# Shaping a nanobody against the Doc toxin

A lone histidine offers the only aromatic ring on a mostly helical patch of Doc, the death on curing toxin from Emcibacter sp. That patch is the site for the nanobody followed here.

The target: MRWNVNLTKNGKKTLSAQLSYIHEQNPNGARRVAMAVALNLQQLAAFPKIGKKGRVAGTRELVIPGTPFIAIYRIKGRRVDVLRVLHSRQKWPR

The starting nanobody: QVQLQESGGGLVQAGGSLRLSCAASGSIGRIFGVGWYRQAPGKEREFVAGITDDGGTKYADSVKGRFTISRDNAKNTVYLQMNSLKPEDTAVYYCAVDLGVGDLDSLRSRKRIFYWGQGTQVTVSS

A model of the two together, with the target as the first chain:
């Protein structure tokens, strides 16, 4: 069984912001983080429940190995919506 | 670690067609925008076409109506169909992946490309 993994508008916005910040200081680091995010989000297509139950009801949280980032996501039927990609020290939900 | 591989280049007569492929490992080409760029000898690398994760497309004026960019998400591959080729299309063609997720203007500007492919030669003889 396979899920369609999708980044929401805020998911794209937060991921792009994190990567752009790293890229300014360490382009190779930004490349490594981008690849780690892509590979780990791809796993959700086969194993959508590998992230922990999230702090917000109805969400799950996937730690991205080798990075300080967490993907906040939600499972809706055959879709997985990645809501945000945040640094682990960032406040969430607030 | 990241593999971004172009293929499909070659020698073709003017008026002919070629289809370039850009295969990306994992979901990288599905999550990030992908662009095609070209560099002719003695010229700067220029934008040809771009596609975003949600299917938006943009083309350079010099290729509109002749080239089509598309994506096959099942194969993690982006294609550039090049029809009605002209000698001035002769160049090394590169695919690249952009940090500005979902942003066609970022692809066109090339300022936030984080991966470039190795390139594939396209030669159009008159």
């Amino acid at each position: 069984m396979r899920w369609n993994v999708n980044l929401t508008k805020n998911g794209k916005k937060t991921l792009s912001a994190q990567l752009s910040y790293i890229h300014e200081q360490n382009p190779n680091g930004a490349r490594r983080v981008a690849m780690a995010v892509a590979l780990n989000l791809q796993q959700l297509a086969a194993f959508p429940k590998i992230g922990k139950k999230g702090r917000v009801a109805g969400t799950r949280e996937l730690v991205i190995p080798g990075t300080p980032f967490i993907a906040i996501y939600r499972i809706k039927g055959r879709r997985v919506d990645v809501l945000r990609v945040l640094h682990s020290r960032q406040k969430w939900p607030r | 670690q990241v593999q971004l591989q172009e293929s499909g280049g070659g020698l073709v007569q003017a008026g002919g067609s070629l289809r370039l492929s850009c295969a990306a490992s994992g979901s990288i080409g599905r999550i990030f925008g992908v662009g095609w760029y070209r560099q002719a000898p003695g010229k700067e690398r220029e934008f040809v076409a771009g596609i975003t994760d949600d299917g938006g497309t943009k083309y350079a004026d010099s290729v509109k109506g002749r080239f089509t960019i598309s994506r096959d998400n099942a194969k993690n591959t982006v294609y550039l169909q090049m029809n009605s080729l002209k000698p001035e299309d002769t160049a090394v063609y590169y695919c690249a992946v952009d940090l500005g997720v979902g942003d066609l203007d970022s692809l066109r500007s090339r300022k936030r490309i984080f991966y470039w492919g190795q390139g594939t030669q396209v030669t159009v003889s008159s």

All structures and changes in binding below come from computation, not measurement. Residues are numbered sequentially along each chain, not by an antibody scheme. Each design is made from the working design, the best so far, and its edits carry forward only if it takes over that role.

## R30E + V101T

Binder Arg30 has no steady partner, while Val101 rests on target Lys12, Leu15 and Ser16. What do glutamate and threonine do in their places?

The design is predicted to bind much more weakly, with no reliable pose. Threonine may spoil a nonpolar contact, though either edit could be responsible.

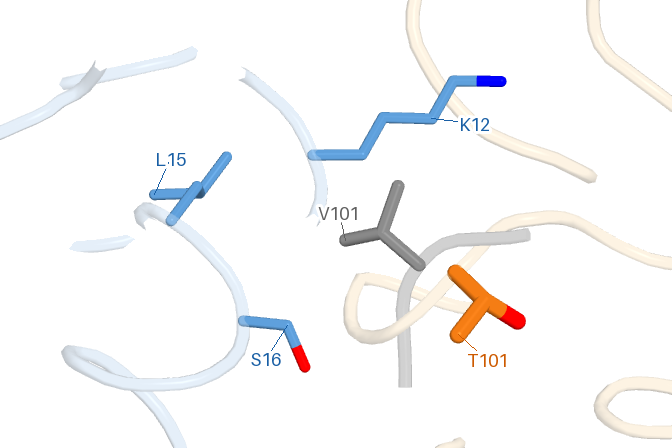
V101T beside target Lys12, Leu15 and Ser16, with the old side chain gray, the new one orange and target residues blue. In every panel, a dashed line is a polar contact in that particular model; a bond that most other predictions lack is treated as absent in the text.

## R30V

What if the unengaged Arg30, in CDR1, changes alone to valine?

This underperforms in silico. Valine finds no lasting partner either, so the contacts leave the result unexplained.

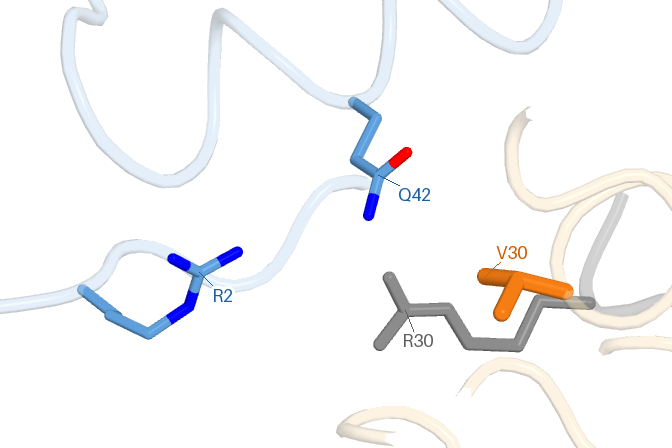
R30V with target Arg2 and Gln42.

## S27R + I28N + K111L + F114P

Binder Ser27 grazes target Ala38 and Gln42, Ile28 sits on Ala38, Lys111 brushes His23, and Phe114 covers Arg31 and Ala34. What happens when all four change?

The modelled interface deteriorates sharply, leaving the pose uncertain. Replacing two hydrophobic contact residues is a plausible cause, but no edit is isolated.

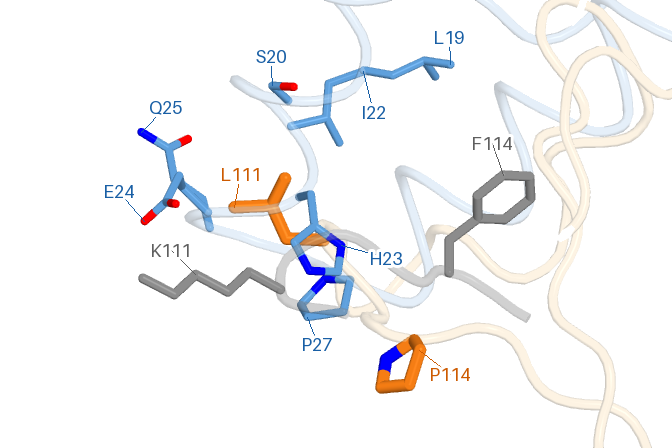
F114P and K111L overlaid on the earlier pose, near target Leu19, His23 and Pro27.

## I31V + K111L

Binder Ile31 nestles among target Leu7, Ala38 and Leu41, while Lys111 just reaches His23. How do valine and leucine compare?

They make a far poorer predicted binder that cannot be placed with confidence. Valine may underfill the hydrophobic patch, although K111L could also be at fault.

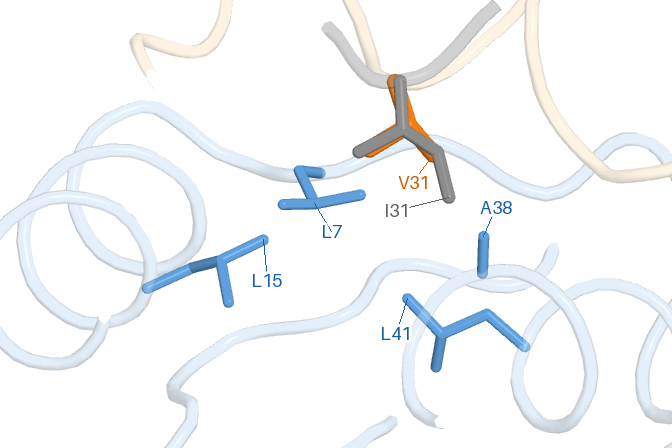
I31V among target Leu7, Leu15, Ala38 and Leu41.

## L99Y

In CDR3, Leu99 lies against target Leu19 and His23, and its backbone hydrogen-bonds to Ser16. What does tyrosine do here?

It is predicted to stabilize the complex, and L99Y enters the working design. In a shifted pose, Tyr99 contacts target Leu19, His23, Ala30, Arg31 and Ala34, and hydrogen-bonds to His23 and the Pro27 backbone. Binder Ser27 also gains a bond to the backbone of target Val5. A broad ring with a polar tip probably suits this mixed surface, outweighing some packing lost by binder Ile31 and Phe32.

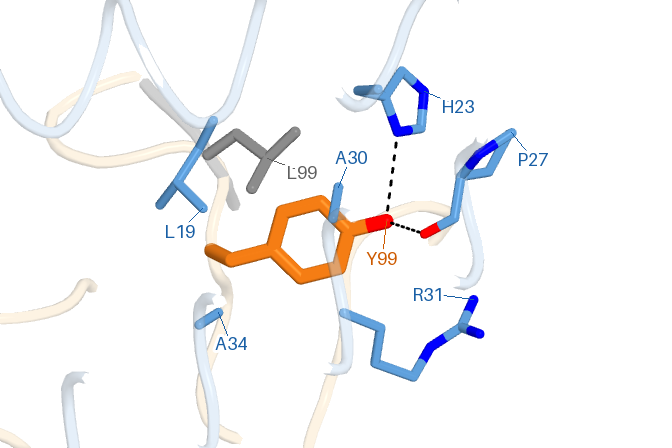
L99Y with target Leu19, His23, Pro27, Ala30, Arg31 and Ala34.

## S27W + F114Y

Binder Ser27 now holds target Val5, and Phe114 spans Arg31, Ala34, Met35 and Ala38. How do larger side chains fare at both positions?

The result is a poorer predicted binder. Trp27 reaches target Val5, Leu7, Leu41 and Gln42 but lacks serine's hydrogen bond, and Tyr114 keeps only Arg31 and Met35. Binder Ile31 loses target Leu41, suggesting that tryptophan competes for an occupied patch.

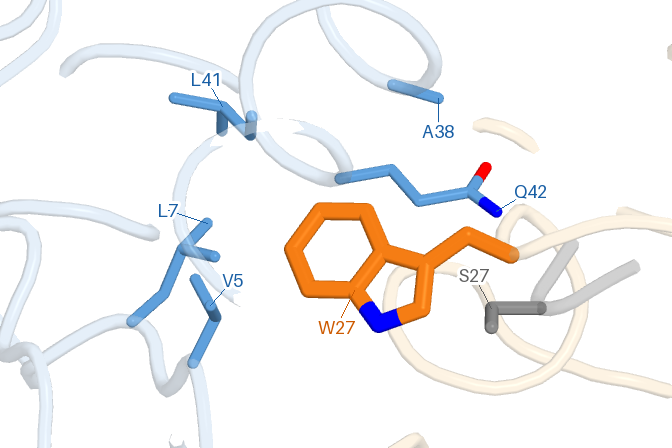
S27W near target Val5, Leu7 and Leu41, with the old binder overlaid on the new pose.

## G26T + V101Q

Binder Gly26 skims target Gln42, and Val101 meets Lys12 and Ser16. What follows from making both larger and polar?

Predicted binding is much weaker, and no dependable pose emerges. Glutamine may fit badly where compact valine sits, but its effect cannot be separated from threonine's.

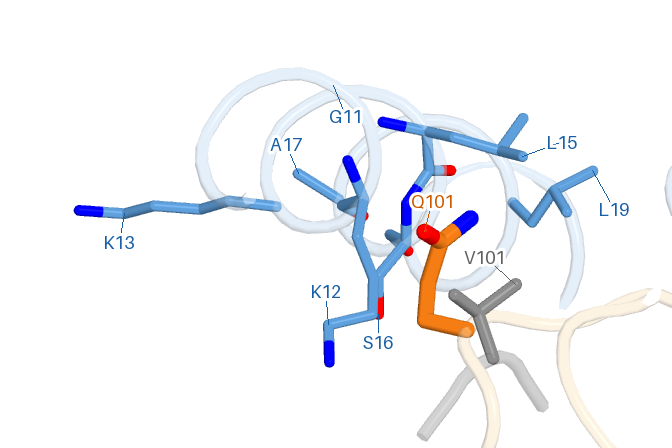
V101Q overlaid on the earlier pose, near target Lys12, Leu15 and Ser16.

## G100R

Binder Gly100 makes only glancing contact with target Ser16. What does an arginine bring?

It is predicted to destabilize the complex severely, and the nanobody has no clear placement. The loop may need glycine's flexibility or lack room for a long side chain.

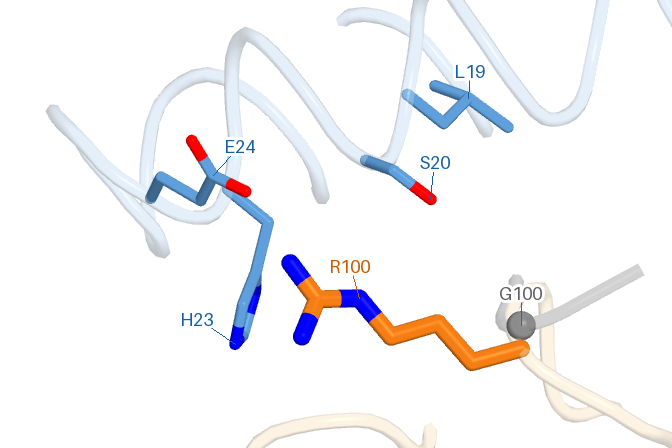
G100R overlaid on the earlier pose, near target Leu19, Ser20, His23 and Glu24.

## R30Y

In the current pose, binder Arg30 hydrogen-bonds to target Asn6. How does tyrosine compare?

It underperforms badly in silico. Tyr30 settles on target Val5, the pose shifts, and binder Ser27 loses its hold on that valine. The ring seems to trade two hydrogen bonds for packing that a neighbor already supplied.

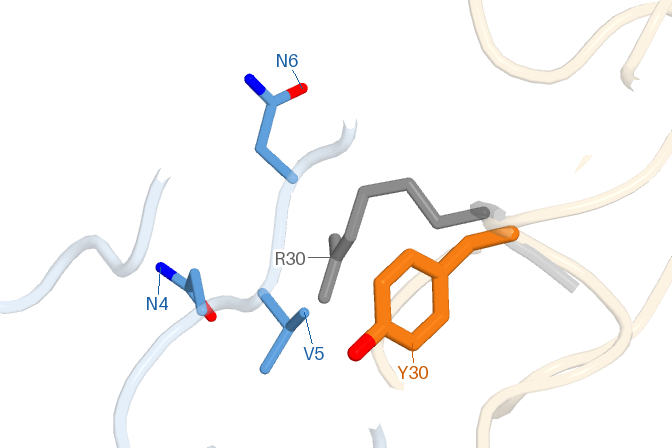
R30Y with target Asn4, Val5 and Asn6.

## R112S

Binder Arg112 leans on target His23. What happens when it shrinks to serine?

The modelled interface deteriorates. Ser112 has no steady contact, and binder Ser27 lets go of target Val5. Serine is probably too short to reach the histidine.

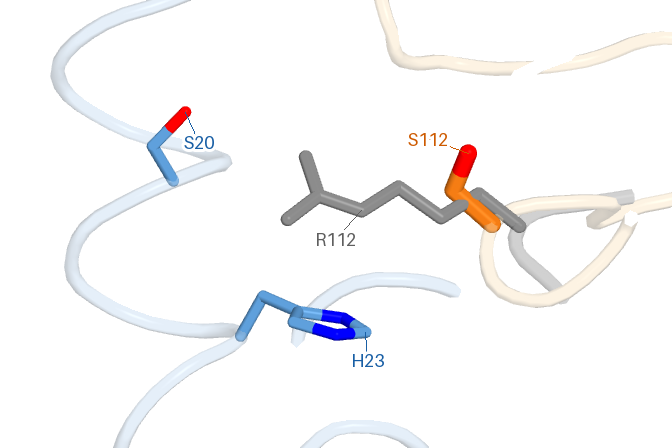
R112S with target Ser20 and His23.

## F32L + D53Y + Y99L + I113S

Binder Phe32 touches target Leu15 and Ala38, Asp53 forms a salt bridge with Lys12, Tyr99 lodges beside His23, and Ile113 grazes Arg31. What comes of replacing them together?

The design is predicted to bind far more weakly, with no trustworthy pose. Undoing L99Y and removing the salt bridge are likely costs, though their shares are unknown.

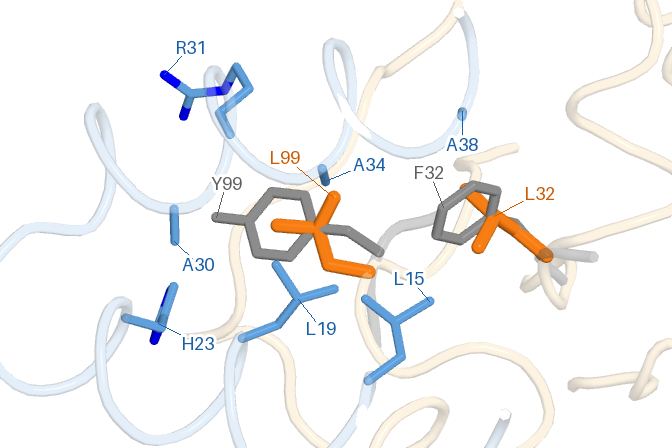
Y99L and F32L with target Leu15, Leu19, His23, Ala34 and Ala38.

## G26P

Binder Gly26 still only brushes target Gln42. What does rigid proline change?

This design outperforms in silico and becomes the working design. Pro26 rests on target Ala45, and binder Ser27 moves from target Val5 to Gln42 and the Ala38 backbone. Binder Ile28 loses target Ala38, while Arg112 gains a salt bridge to target Glu24. Proline may steady CDR1 while adding a small nonpolar contact.

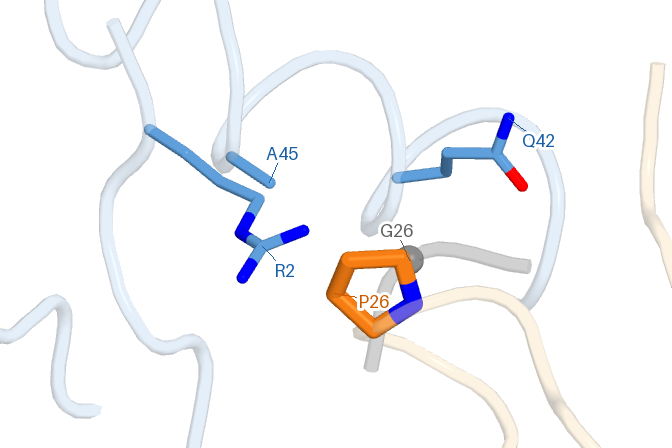
G26P with target Arg2, Gln42 and Ala45.

## R30N + I31F + F32Y + F114L

Binder Arg30 contacts target Asn4 and Asn6, Ile31 meets Leu7 and Leu41, and Phe32 touches Leu15 and Ala38. Binder Phe114 lies along the target helix from Arg31 to Ala38. How does a fourfold swap fare?

It is predicted to bind more tightly, and all four edits carry forward. Phe31 covers target Val5, Leu7, Ala38, Leu41 and Gln42. Tyr32 adds target Leu19 and Ala34, hydrogen-bonding to the latter's backbone. Asn30 has no steady partner, and Leu114 retains only target Arg31 and Met35. Fuller aromatic packing plausibly drives the gain, but no single edit can claim it.

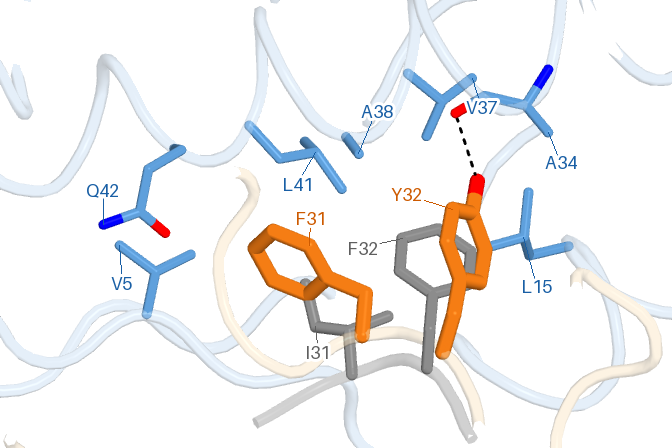
I31F and F32Y with target Val5, Leu15, Ala34, Ala38 and Leu41.

## R112L

Binder Arg112 now hydrogen-bonds to target Ser20, lies against His23 and pairs with Glu24. What does leucine make of this spot?

The modelled interface deteriorates greatly. Leu112 touches only target Leu19, and the pose shifts, costing binder Val2, Ile28 and Tyr32 some packing. Like serine, leucine lacks the reach and charge that this polar edge appears to favor.

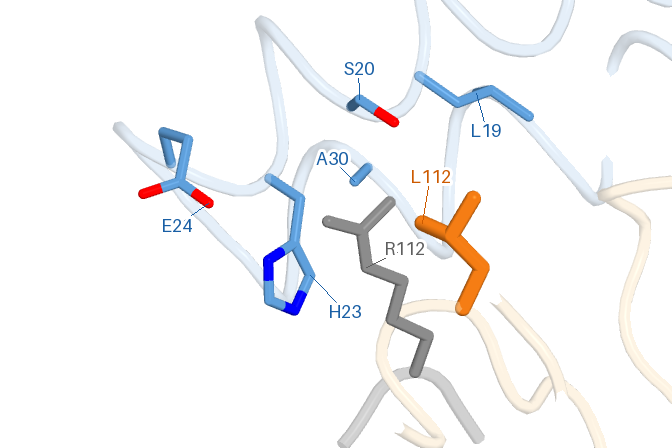
R112L with target Leu19, Ser20, His23 and Glu24.

## Y32A + D54Y + V101A + L114V

Binder Tyr32 bridges target Leu15, Leu19, Ala34 and Ala38, and Asp54 pairs with Lys12. Binder Val101 meets target Lys12, Leu15 and Ser16, and Leu114 touches Arg31 and Met35. What if three shrink and the aspartate becomes tyrosine?

The outcome is a much poorer predicted binder whose pose is unresolved. Lost packing and a lost charge pair could both contribute.

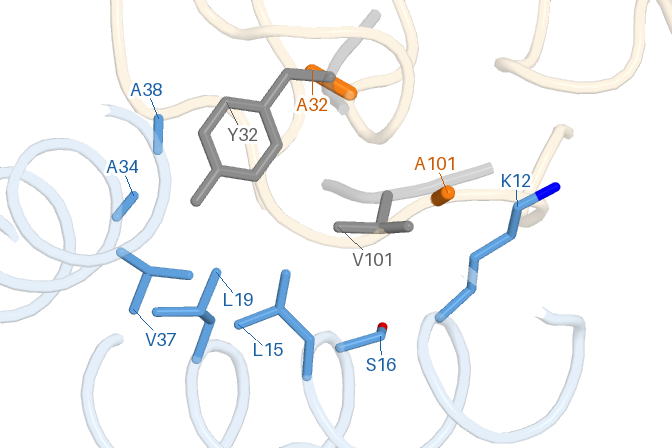
Y32A and V101A with target Lys12, Leu15, Leu19, Ala34 and Ala38.

## T52I + Y115L

Thr52 in CDR2 has no regular target contact, while binder Tyr115 sits on target Met35. What do isoleucine and leucine do here?

The modelled interface improves, and both edits stay. Ile52 remains unengaged, Leu115 keeps target Met35, and binder Leu114 gains target Ala34. The smaller Leu115 may let its neighbor settle closer, but the contacts explain little.

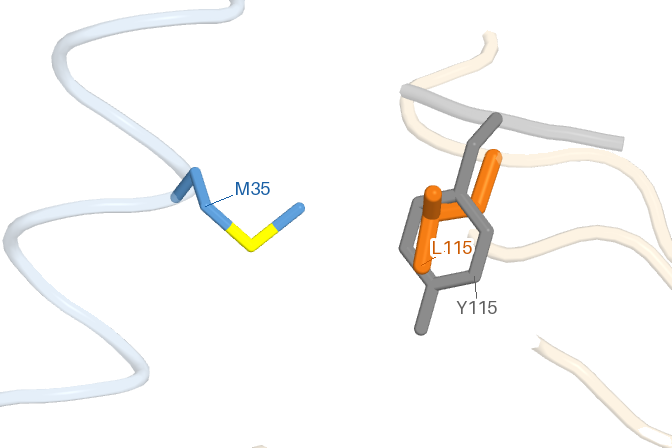
Y115L beside target Met35.

## What this target wants from a binder

The best design overall carries G26P + R30N + I31F + F32Y + T52I + L99Y + F114L + Y115L. It is predicted to bind far more tightly than the start, with a confidently modelled interface.

Its sequence: QVQLQESGGGLVQAGGSLRLSCAASPSIGNFYGVGWYRQAPGKEREFVAGIIDDGGTKYADSVKGRFTISRDNAKNTVYLQMNSLKPEDTAVYYCAVDYGVGDLDSLRSRKRILLWGQGTQVTVSS

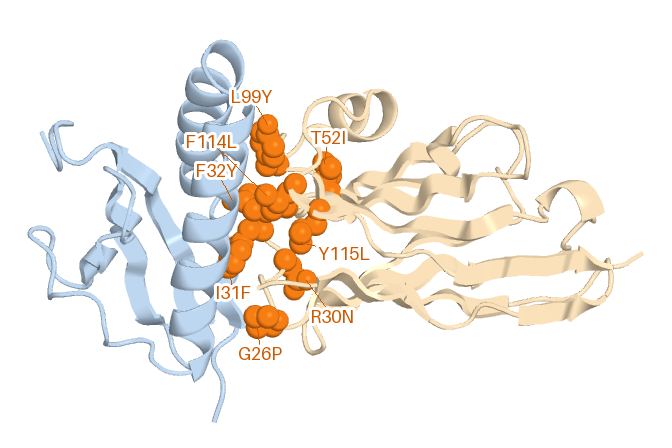
The final complex, with the target pale blue, the binder pale orange and side chains that differ from the start as orange spheres.

The predictions favor aromatic rings at the center of the interface. The clearest case is binder Tyr99, which combines broad packing with a hydrogen bond to target His23. Binder Phe31 and Tyr32, supported only as part of a group, cover the hydrophobic surface around target Leu19, Ala38 and Leu41.

Around them, the models favor proline at binder position 26, glycine at 100 and a long, positive arginine at 112, facing target His23 and Glu24. The best design also keeps Asp53 and compact Val101 against target Lys12, and sets Leu114 and Leu115 on target Met35, though none of these is tested alone.

The predictions argue against a short or nonpolar residue at binder position 112, arginine at 100, and valine or tyrosine at 30. Combinations that shrink 31 or 32, or replace Val101, also fare poorly. Bulky additions to CDR1 deserve caution wherever they would take over a contact that a neighbor already makes.